The binder covers a surface of helices and loops on a GntR family DNA-binding transcriptional regulator from Streptomycetaceae. Every structure and outcome here is computed, and none comes from an experiment.

Target: MIERSPRGTYLQIADALRAEIGGDPQVTNLPSEAELMAAHGVARSTVKRALDVLATEGLIKSQPGVGWSVVGGDTEPPLLDRITGYIEIDQLKIGDPFPSEKVLTERTGASRHTVRRVLAQLEGAGVLEARHGKGRYVRTLPHLHV

Starting binder: SAEERYEDAYKRWIEYRKAFREFLKNNKGKKGTPEYEEVYKFYKEKYKEYFRLYYEEFKKFLAELKKEANQ

In silico complex, binder last:
Amino acid sequence: MIERSPRGTYLQIADALRAEIGGDPQVTNLPSEAELMAAHGVARSTVKRALDVLATEGLIKSQPGVGWSVVGGDTEPPLLDRITGYIEIDQLKIGDPFPSEKVLTERTGASRHTVRRVLAQLEGAGVLEARHGKGRYVRTLPHLHV
Amino acid sequence: SAEERYEDAYKRWIEYRKAFREFLKNNKGKKGTPEYEEVYKFYKEKYKEYFRLYYEEFKKFLAELKKEANQ
């Protein structure tokens, strides 16, 4: 154990937290500074340095009254991303029918007008294909191999 | 530029993370079914891929900043 410098220690903590954030989308809030101190056996200043690394990388932010949270954990995704995600949620394959406008309005709470605008964007991007009188069908899988 | 690639990769990771979390929220009652678990596995693998790509681009951006600072 020859690499126990204080700088190495806070970087190891940052690496562990980064791996948790990158491995599991359900991680929304980090443990408190006190919990991290106890879990890693380190002083508060070491924990603060580790958290500062992650904040500088844009992975976490401090929220008054809450502590440290992962960026993007508290806001609703854009409607485009939510609707696009139904391809994977419903396990749709290329050529499968995409949910109707009515189903999408029920699932998202968005107006039919707004849903139509998103569907037009997906058609323009080549993700969906409109078939006259039959609705829309999956043409490509979205954004997974850009 | 390295900064533009980093920012694009970060944005993709964040948006995909949000979409995946929406899936989890809307499908709690289906947890454990074969259909749910297949989609969950696919989403999780892609989430990890987008995060890896983001972090690779972030490291390239930092390397460019260090080169500019040393000039």

The binder has two helices. Each mutant is made from, and compared with, the template, meaning the best design so far. All changes are in the binder.

## Mutant 1

Problem: With Y16H, R17E and F20R, is binding tightened or loosened?

Solution: Loosened, by the look of the prediction. In the template's first helix, Arg17 hydrogen-bonds to the backbone of target Val27 and touches Val70, while Phe20 rests on target Pro25. The mutant has no reliable pose, so disruption of these contacts is only a plausible cause.

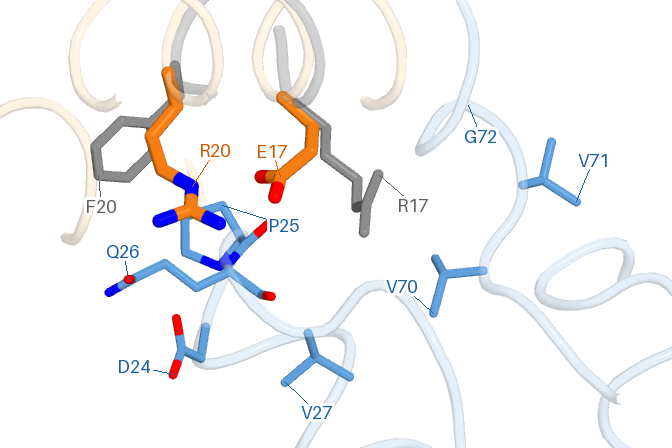
R17E and F20R, overlaid on the template's pose near target Pro25, Val27 and Val70, with old side chains gray, new ones orange and target residues blue. Here and below, any dashes link polar atoms that lie close in one sampled model; some don't hold up in repeat predictions, and the text doesn't count them.

## Mutant 2

Problem: How does a mutant with R21Q, K44E and Y54E compare with the template?

Solution: It probably underperforms, and the model cannot place it with confidence. The template's Arg21 hydrogen-bonds to the backbone of target Pro25, and Tyr54, in the second helix, covers target Leu59. Glutamine's shorter reach or glutamate's charge beside leucine could be responsible.

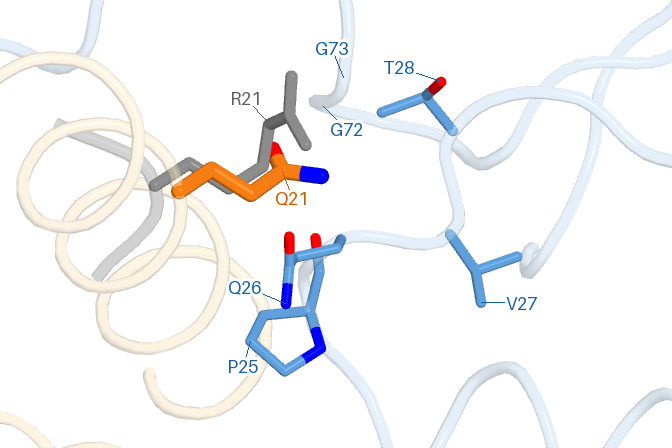
R21Q, overlaid on the template's pose near target Pro25 and Thr28.

## Mutant 3

Problem: Does the F23I, E38R and K46H mutant hold onto the target as well as before?

Solution: Yes, about as well in the prediction. None of these positions touches the target steadily before or after, which likely explains the tolerance. The template stays.

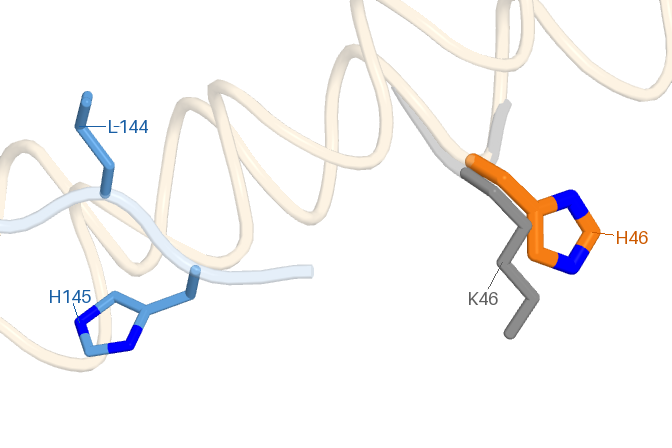
K46H, with target Leu144 and His145.

## Mutant 4

Problem: Do R17E, E35I and Y40E make the binder stickier?

Solution: No, it is predicted to be far less sticky, and its pose is uncertain. Binder Glu35 has no steady contact and Tyr40 only grazes target Gln26, so suspicion falls on R17E, shared with mutant 1. Glutamate cannot donate arginine's hydrogen bond to the target backbone.

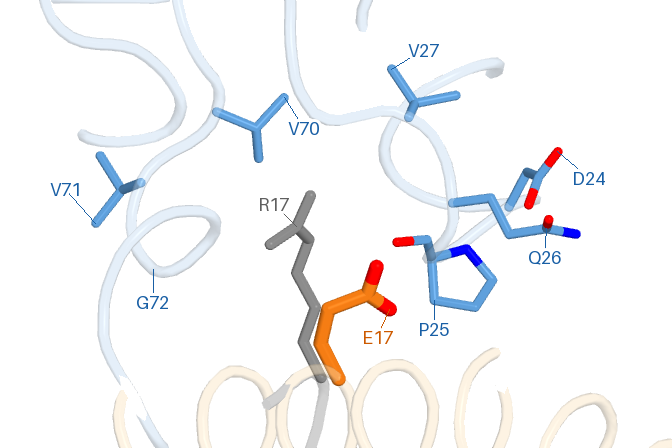
R17E, overlaid on the template's pose near target Val27 and Val70.

## Mutant 5

Problem: Do K18Y and Y47F help or hurt?

Solution: They help greatly in the prediction, and this mutant becomes the template. Where Lys18 touched target Gly72, Tyr18 lies against target Glu76, Pro77 and Arg82, hydrogen-bonding to the arginine. Phe47 gives up tyrosine's hydrogen bond to the backbone of target Ile21 but still covers the stretch from Gly22 to Pro25.

The pose also shifts: binder Arg17 leaves target Val27 and Val70, while binder Tyr16 and Tyr50 reach target Ile89 and Glu88, respectively. The broader footprint may explain the gain, though neither change is tested alone.

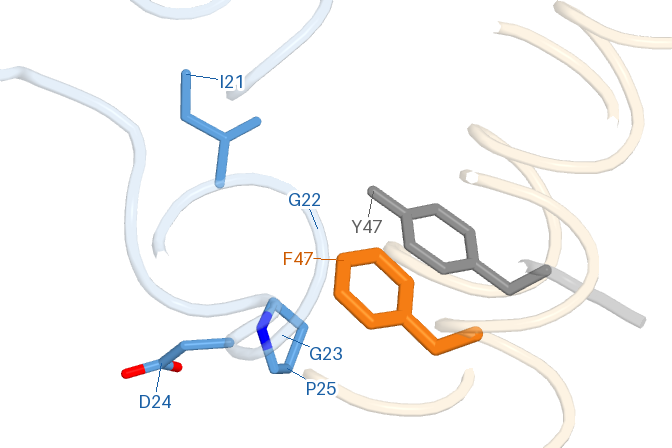
Y47F, with target Ile21 through Pro25.

## Mutant 6

Problem: True or false: the Y16W and F47E mutant would outperform the template.

Solution: False, it is expected to underperform badly. Trp16 keeps tyrosine's contacts with target Glu88 and Ile89, but Glu47 retains only Pro25 of the loop that phenylalanine covered. Trading a flat ring for a negative charge near target Asp24 seems the likelier cost.

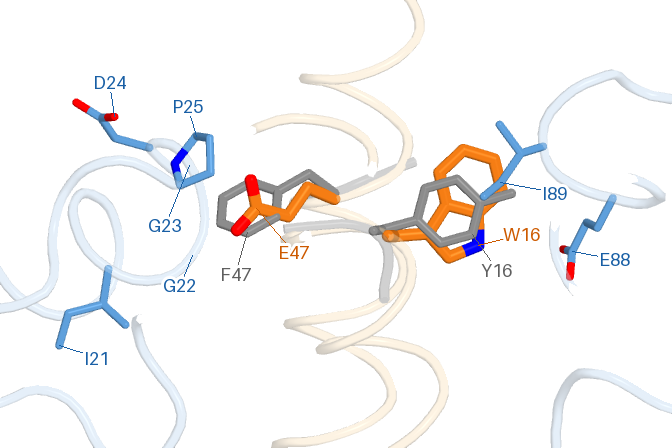
F47E and Y16W, with target Gly22 through Pro25, Glu88 and Ile89.

## Mutant 7

Problem: With Y6W, E15L and E49L, is binding tightened or loosened?

Solution: Tightened, according to the model, so all three carry forward. Binder positions 6 and 49 make no steady contact either way. Glu15 sat close to the like charge of target Asp81, whereas Leu15 is neutral and leans on target Arg82. Relief of that repulsion is a reasonable explanation.

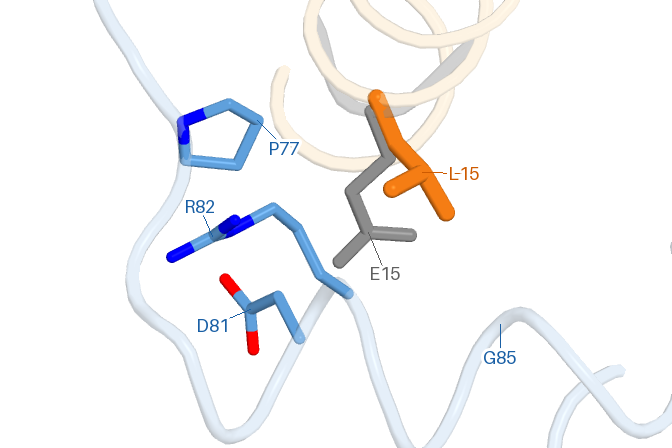
E15L, with target Pro77, Asp81 and Arg82.

## Mutant 8

Problem: How does a mutant with Y16L and A19L compare with the template?

Solution: It probably underperforms. Leu19 adds packing against target Tyr86 and Ile89, but Leu16 keeps only Ile89, losing tyrosine's packing and hydrogen bond with target Glu88. Position 16 may need a broad ring to span both neighbors.

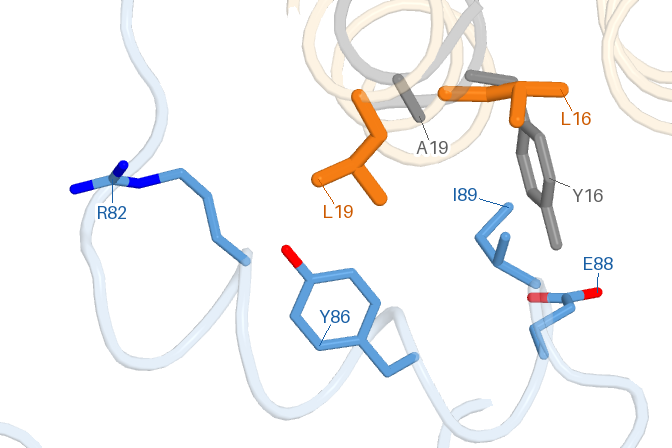
A19L and Y16L, with target Tyr86, Glu88 and Ile89.

## Mutant 9

Problem: Does the R21M and F47S mutant hold onto the target as well as before?

Solution: No, it is predicted to hold on less well. Met21 still touches target Pro25 but loses arginine's backbone hydrogen bond there and its salt bridge to target Asp74. Ser47 hydrogen-bonds to the backbone of target Gly22 yet no longer covers the loop. Either loss could matter.

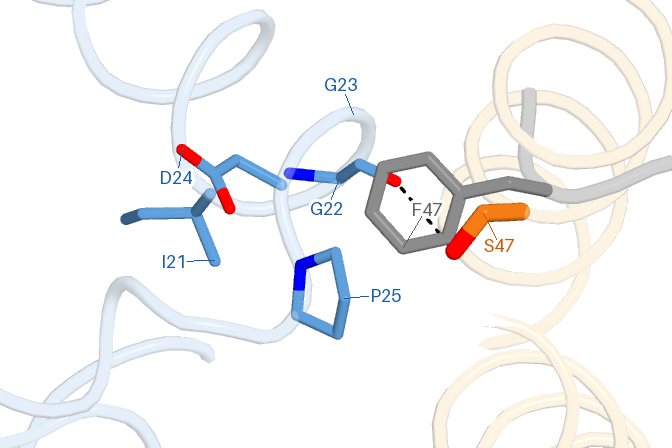
F47S, with target Gly22 through Pro25.

## Mutant 10

Problem: Do L15A, F51P and F58H make the binder stickier?

Solution: No, far less sticky in the model, which finds no dependable pose. The template's Phe51 sits against target Arg18, Gly22 and Leu59. Proline removes that ring and probably distorts the second helix. Binder Leu15 and Phe58 also contact the target, so their replacement may contribute.

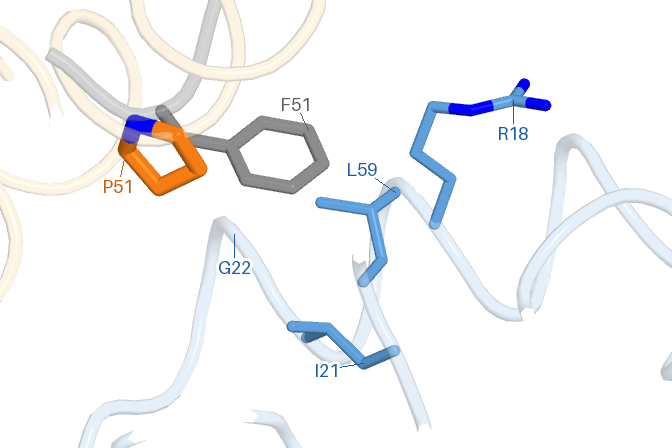
F51P, with target Arg18, Gly22 and Leu59.

## Mutant 11

Problem: Do R12L, Y18R and Y55L help or hurt?

Solution: They hurt predicted binding. Leu12 cannot keep arginine's salt bridge to target Glu88, and Leu55 loses tyrosine's hydrogen bond to target Glu57. Binder Arg18 preserves the ring's packing partners but brings positive charge beside target Arg82. Each is a credible penalty.

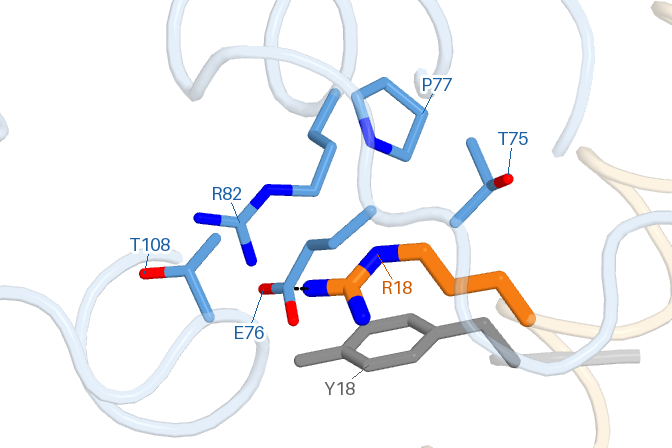
Y18R, with target Glu76, Pro77 and Arg82.

## Mutant 12

Problem: True or false: the L15I and Y54A mutant would outperform the template.

Solution: False, it is expected to underperform. Ile15 touches target Asp81 instead of Arg82. Ala54 loses tyrosine's packing against target Gly58 and Leu59, along with its hydrogen bond to the Gly58 backbone. A methyl group is presumably too short to reach this loop.

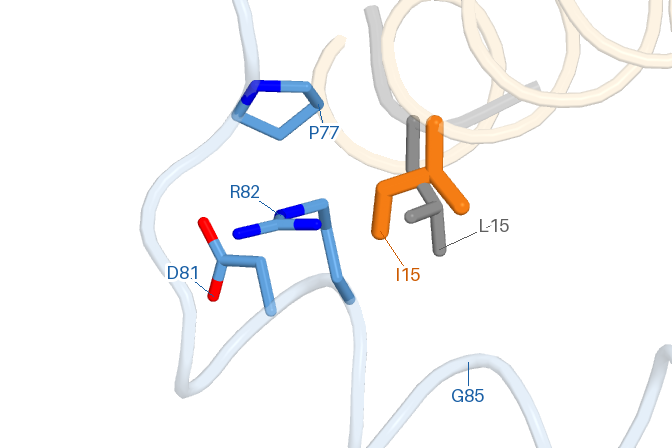
L15I, with target Asp81 and Arg82.

## Mutant 13

Problem: With Y18R, F47D and Y55Q, is binding tightened or loosened?

Solution: Loosened, the model suggests, and the pose shifts. Binder Arg18 finds the backbone of target Gly72 but leaves Glu76 and Arg82. Asp47 only brushes target Gly22, and Gln55 loses target Glu57. With three rings removed together, no single change can be blamed.

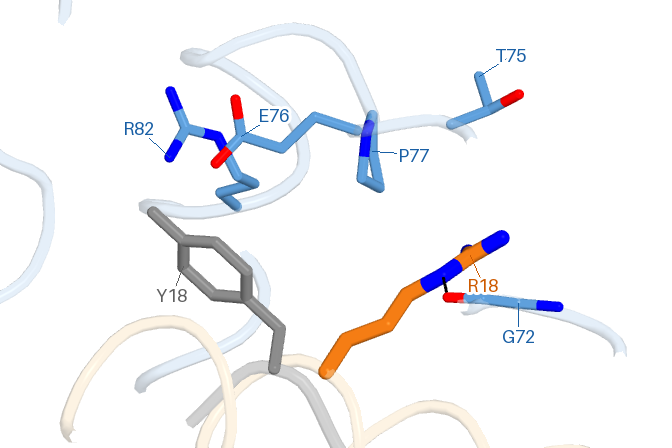
Y18R, with target Gly72, Glu76, Pro77 and Arg82.

## Mutant 14

Problem: How does a mutant with A19K, F42W and F58K compare with the template?

Solution: It probably matches the template, which is kept. Lys19 gains a hydrogen bond to target Tyr86, and Trp42 touches target Ile89 as phenylalanine did. Lys58 mostly withdraws from target Glu57 and Gly58. Gain and loss may cancel, or both may be minor.

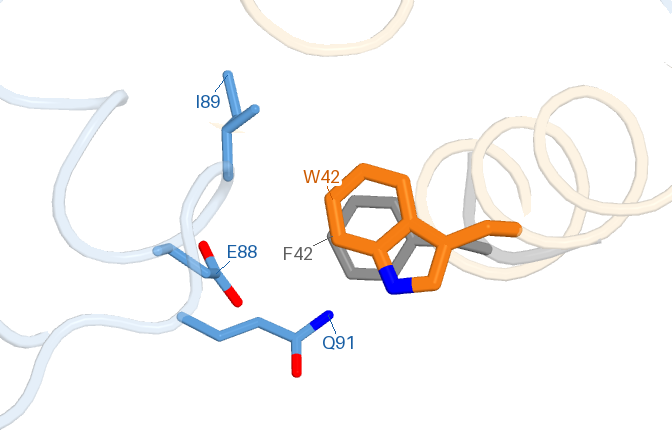
F42W, with target Glu88, Ile89 and Gln91.

## Mutant 15

Problem: Does the K11R, I14V and Y16W mutant hold onto the target as well as before?

Solution: Yes, and even better in the prediction, making it the new template. Arg11 forms a salt bridge with target Asp81, which lysine hardly reached. The smaller Val14 keeps target Gly72 and adds Thr75. Trp16 spans target Glu88 and Ile89 without tyrosine's hydrogen bond. The credit cannot be divided, but this result supports F47E as the trouble in mutant 6.

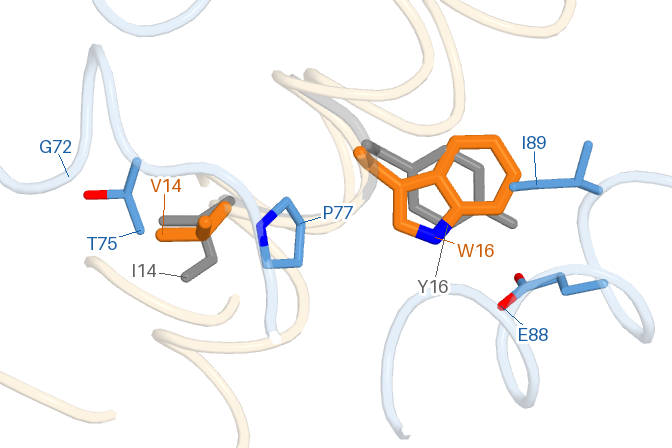
I14V and Y16W, with target Gly72, Thr75, Glu88 and Ile89.

## Mutant 16

Problem: Do Y18R, K44R and F47Y make the binder stickier?

Solution: No, it is predicted to be much less sticky. Binder Arg18 gains a salt bridge to target Glu76, but loses the packing on Pro77 and Arg82 and sits near the latter's positive charge. Position 44 remains marginal, and Tyr47 restores the hydrogen bond to target Ile21. Since this mutant also undoes the ring at 18 and the phenylalanine at 47 together, their roles stay entangled, but the new bonds evidently do not compensate.

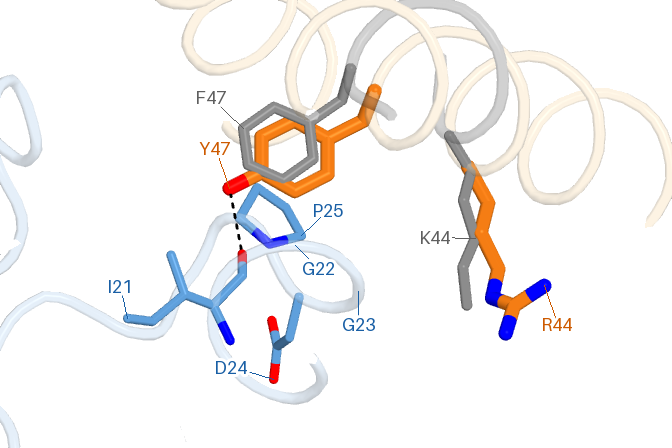
F47Y and K44R, with target Ile21 through Pro25.

## Mutant 17

Problem: Do V14L and K60F help or hurt?

Solution: They hurt, by the model's estimate. Binder position 60 has no steady contact either way. Leu14 loses valine's packing against target Gly72 and Thr75 and merely skims Pro77. Isoleucine also reached Gly72, so this spot may suit side chains that branch close to the backbone.

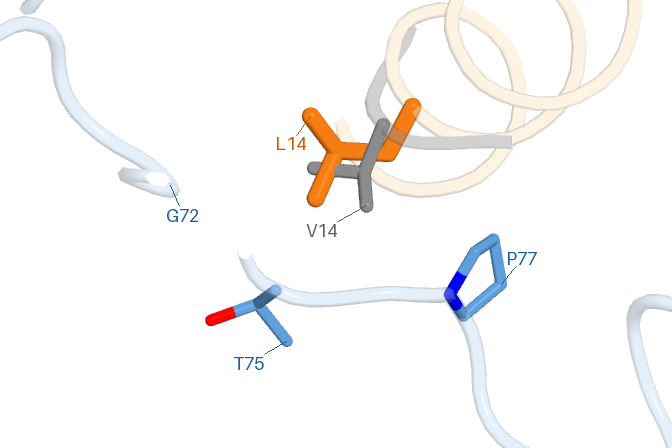
V14L, with target Gly72, Thr75 and Pro77.

## What the target wants

The best design is mutant 15, carrying Y6W, K11R, I14V, E15L, Y16W, K18Y, Y47F and E49L. Its modelled interface is confident, and it is predicted to bind far better than the starting binder.

Final binder: SAEERWEDAYRRWVLWRYAFREFLKNNKGKKGTPEYEEVYKFYKEKFKLYFRLYYEEFKKFLAELKKEANQ

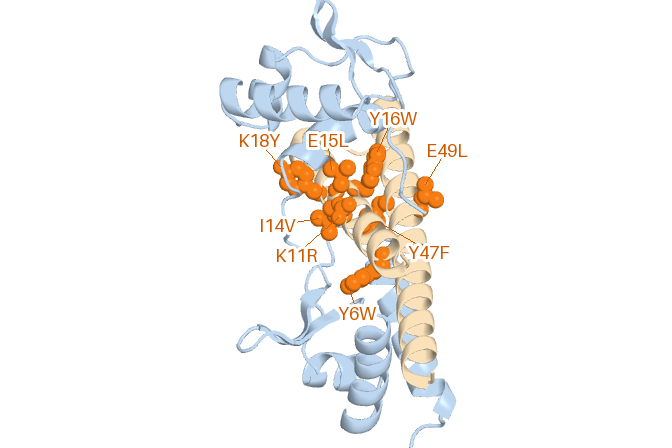
The final complex, with the target pale blue, the binder pale orange and side chains that differ from the start as orange spheres.

On the binder's first helix, the predictions favor a broad aromatic at 16, over target Glu88 and Ile89, and tyrosine at 18, against target Glu76, Pro77 and Arg82. They favor compact valine at 14 and neutral leucine at 15. Arginines at 11 and 21 pair with target Asp81 and Asp74, while the arginine at 17 hydrogen-bonds to the target backbone.

On the second helix, they favor rings: Phe47 over target Gly22 through Pro25, and Phe51, Tyr54 and Tyr55 around target Leu59. Binder Tyr50 adds a hydrogen bond to target Glu88.

The predictions disfavor acidic residues at binder positions 15, 17 and 47, arginine at 18, proline at 51, and small or charged replacements at 47 and 54. Because every mutant combines changes, these preferences are inferences, best supported where they recur, as at 17, 18 and 47.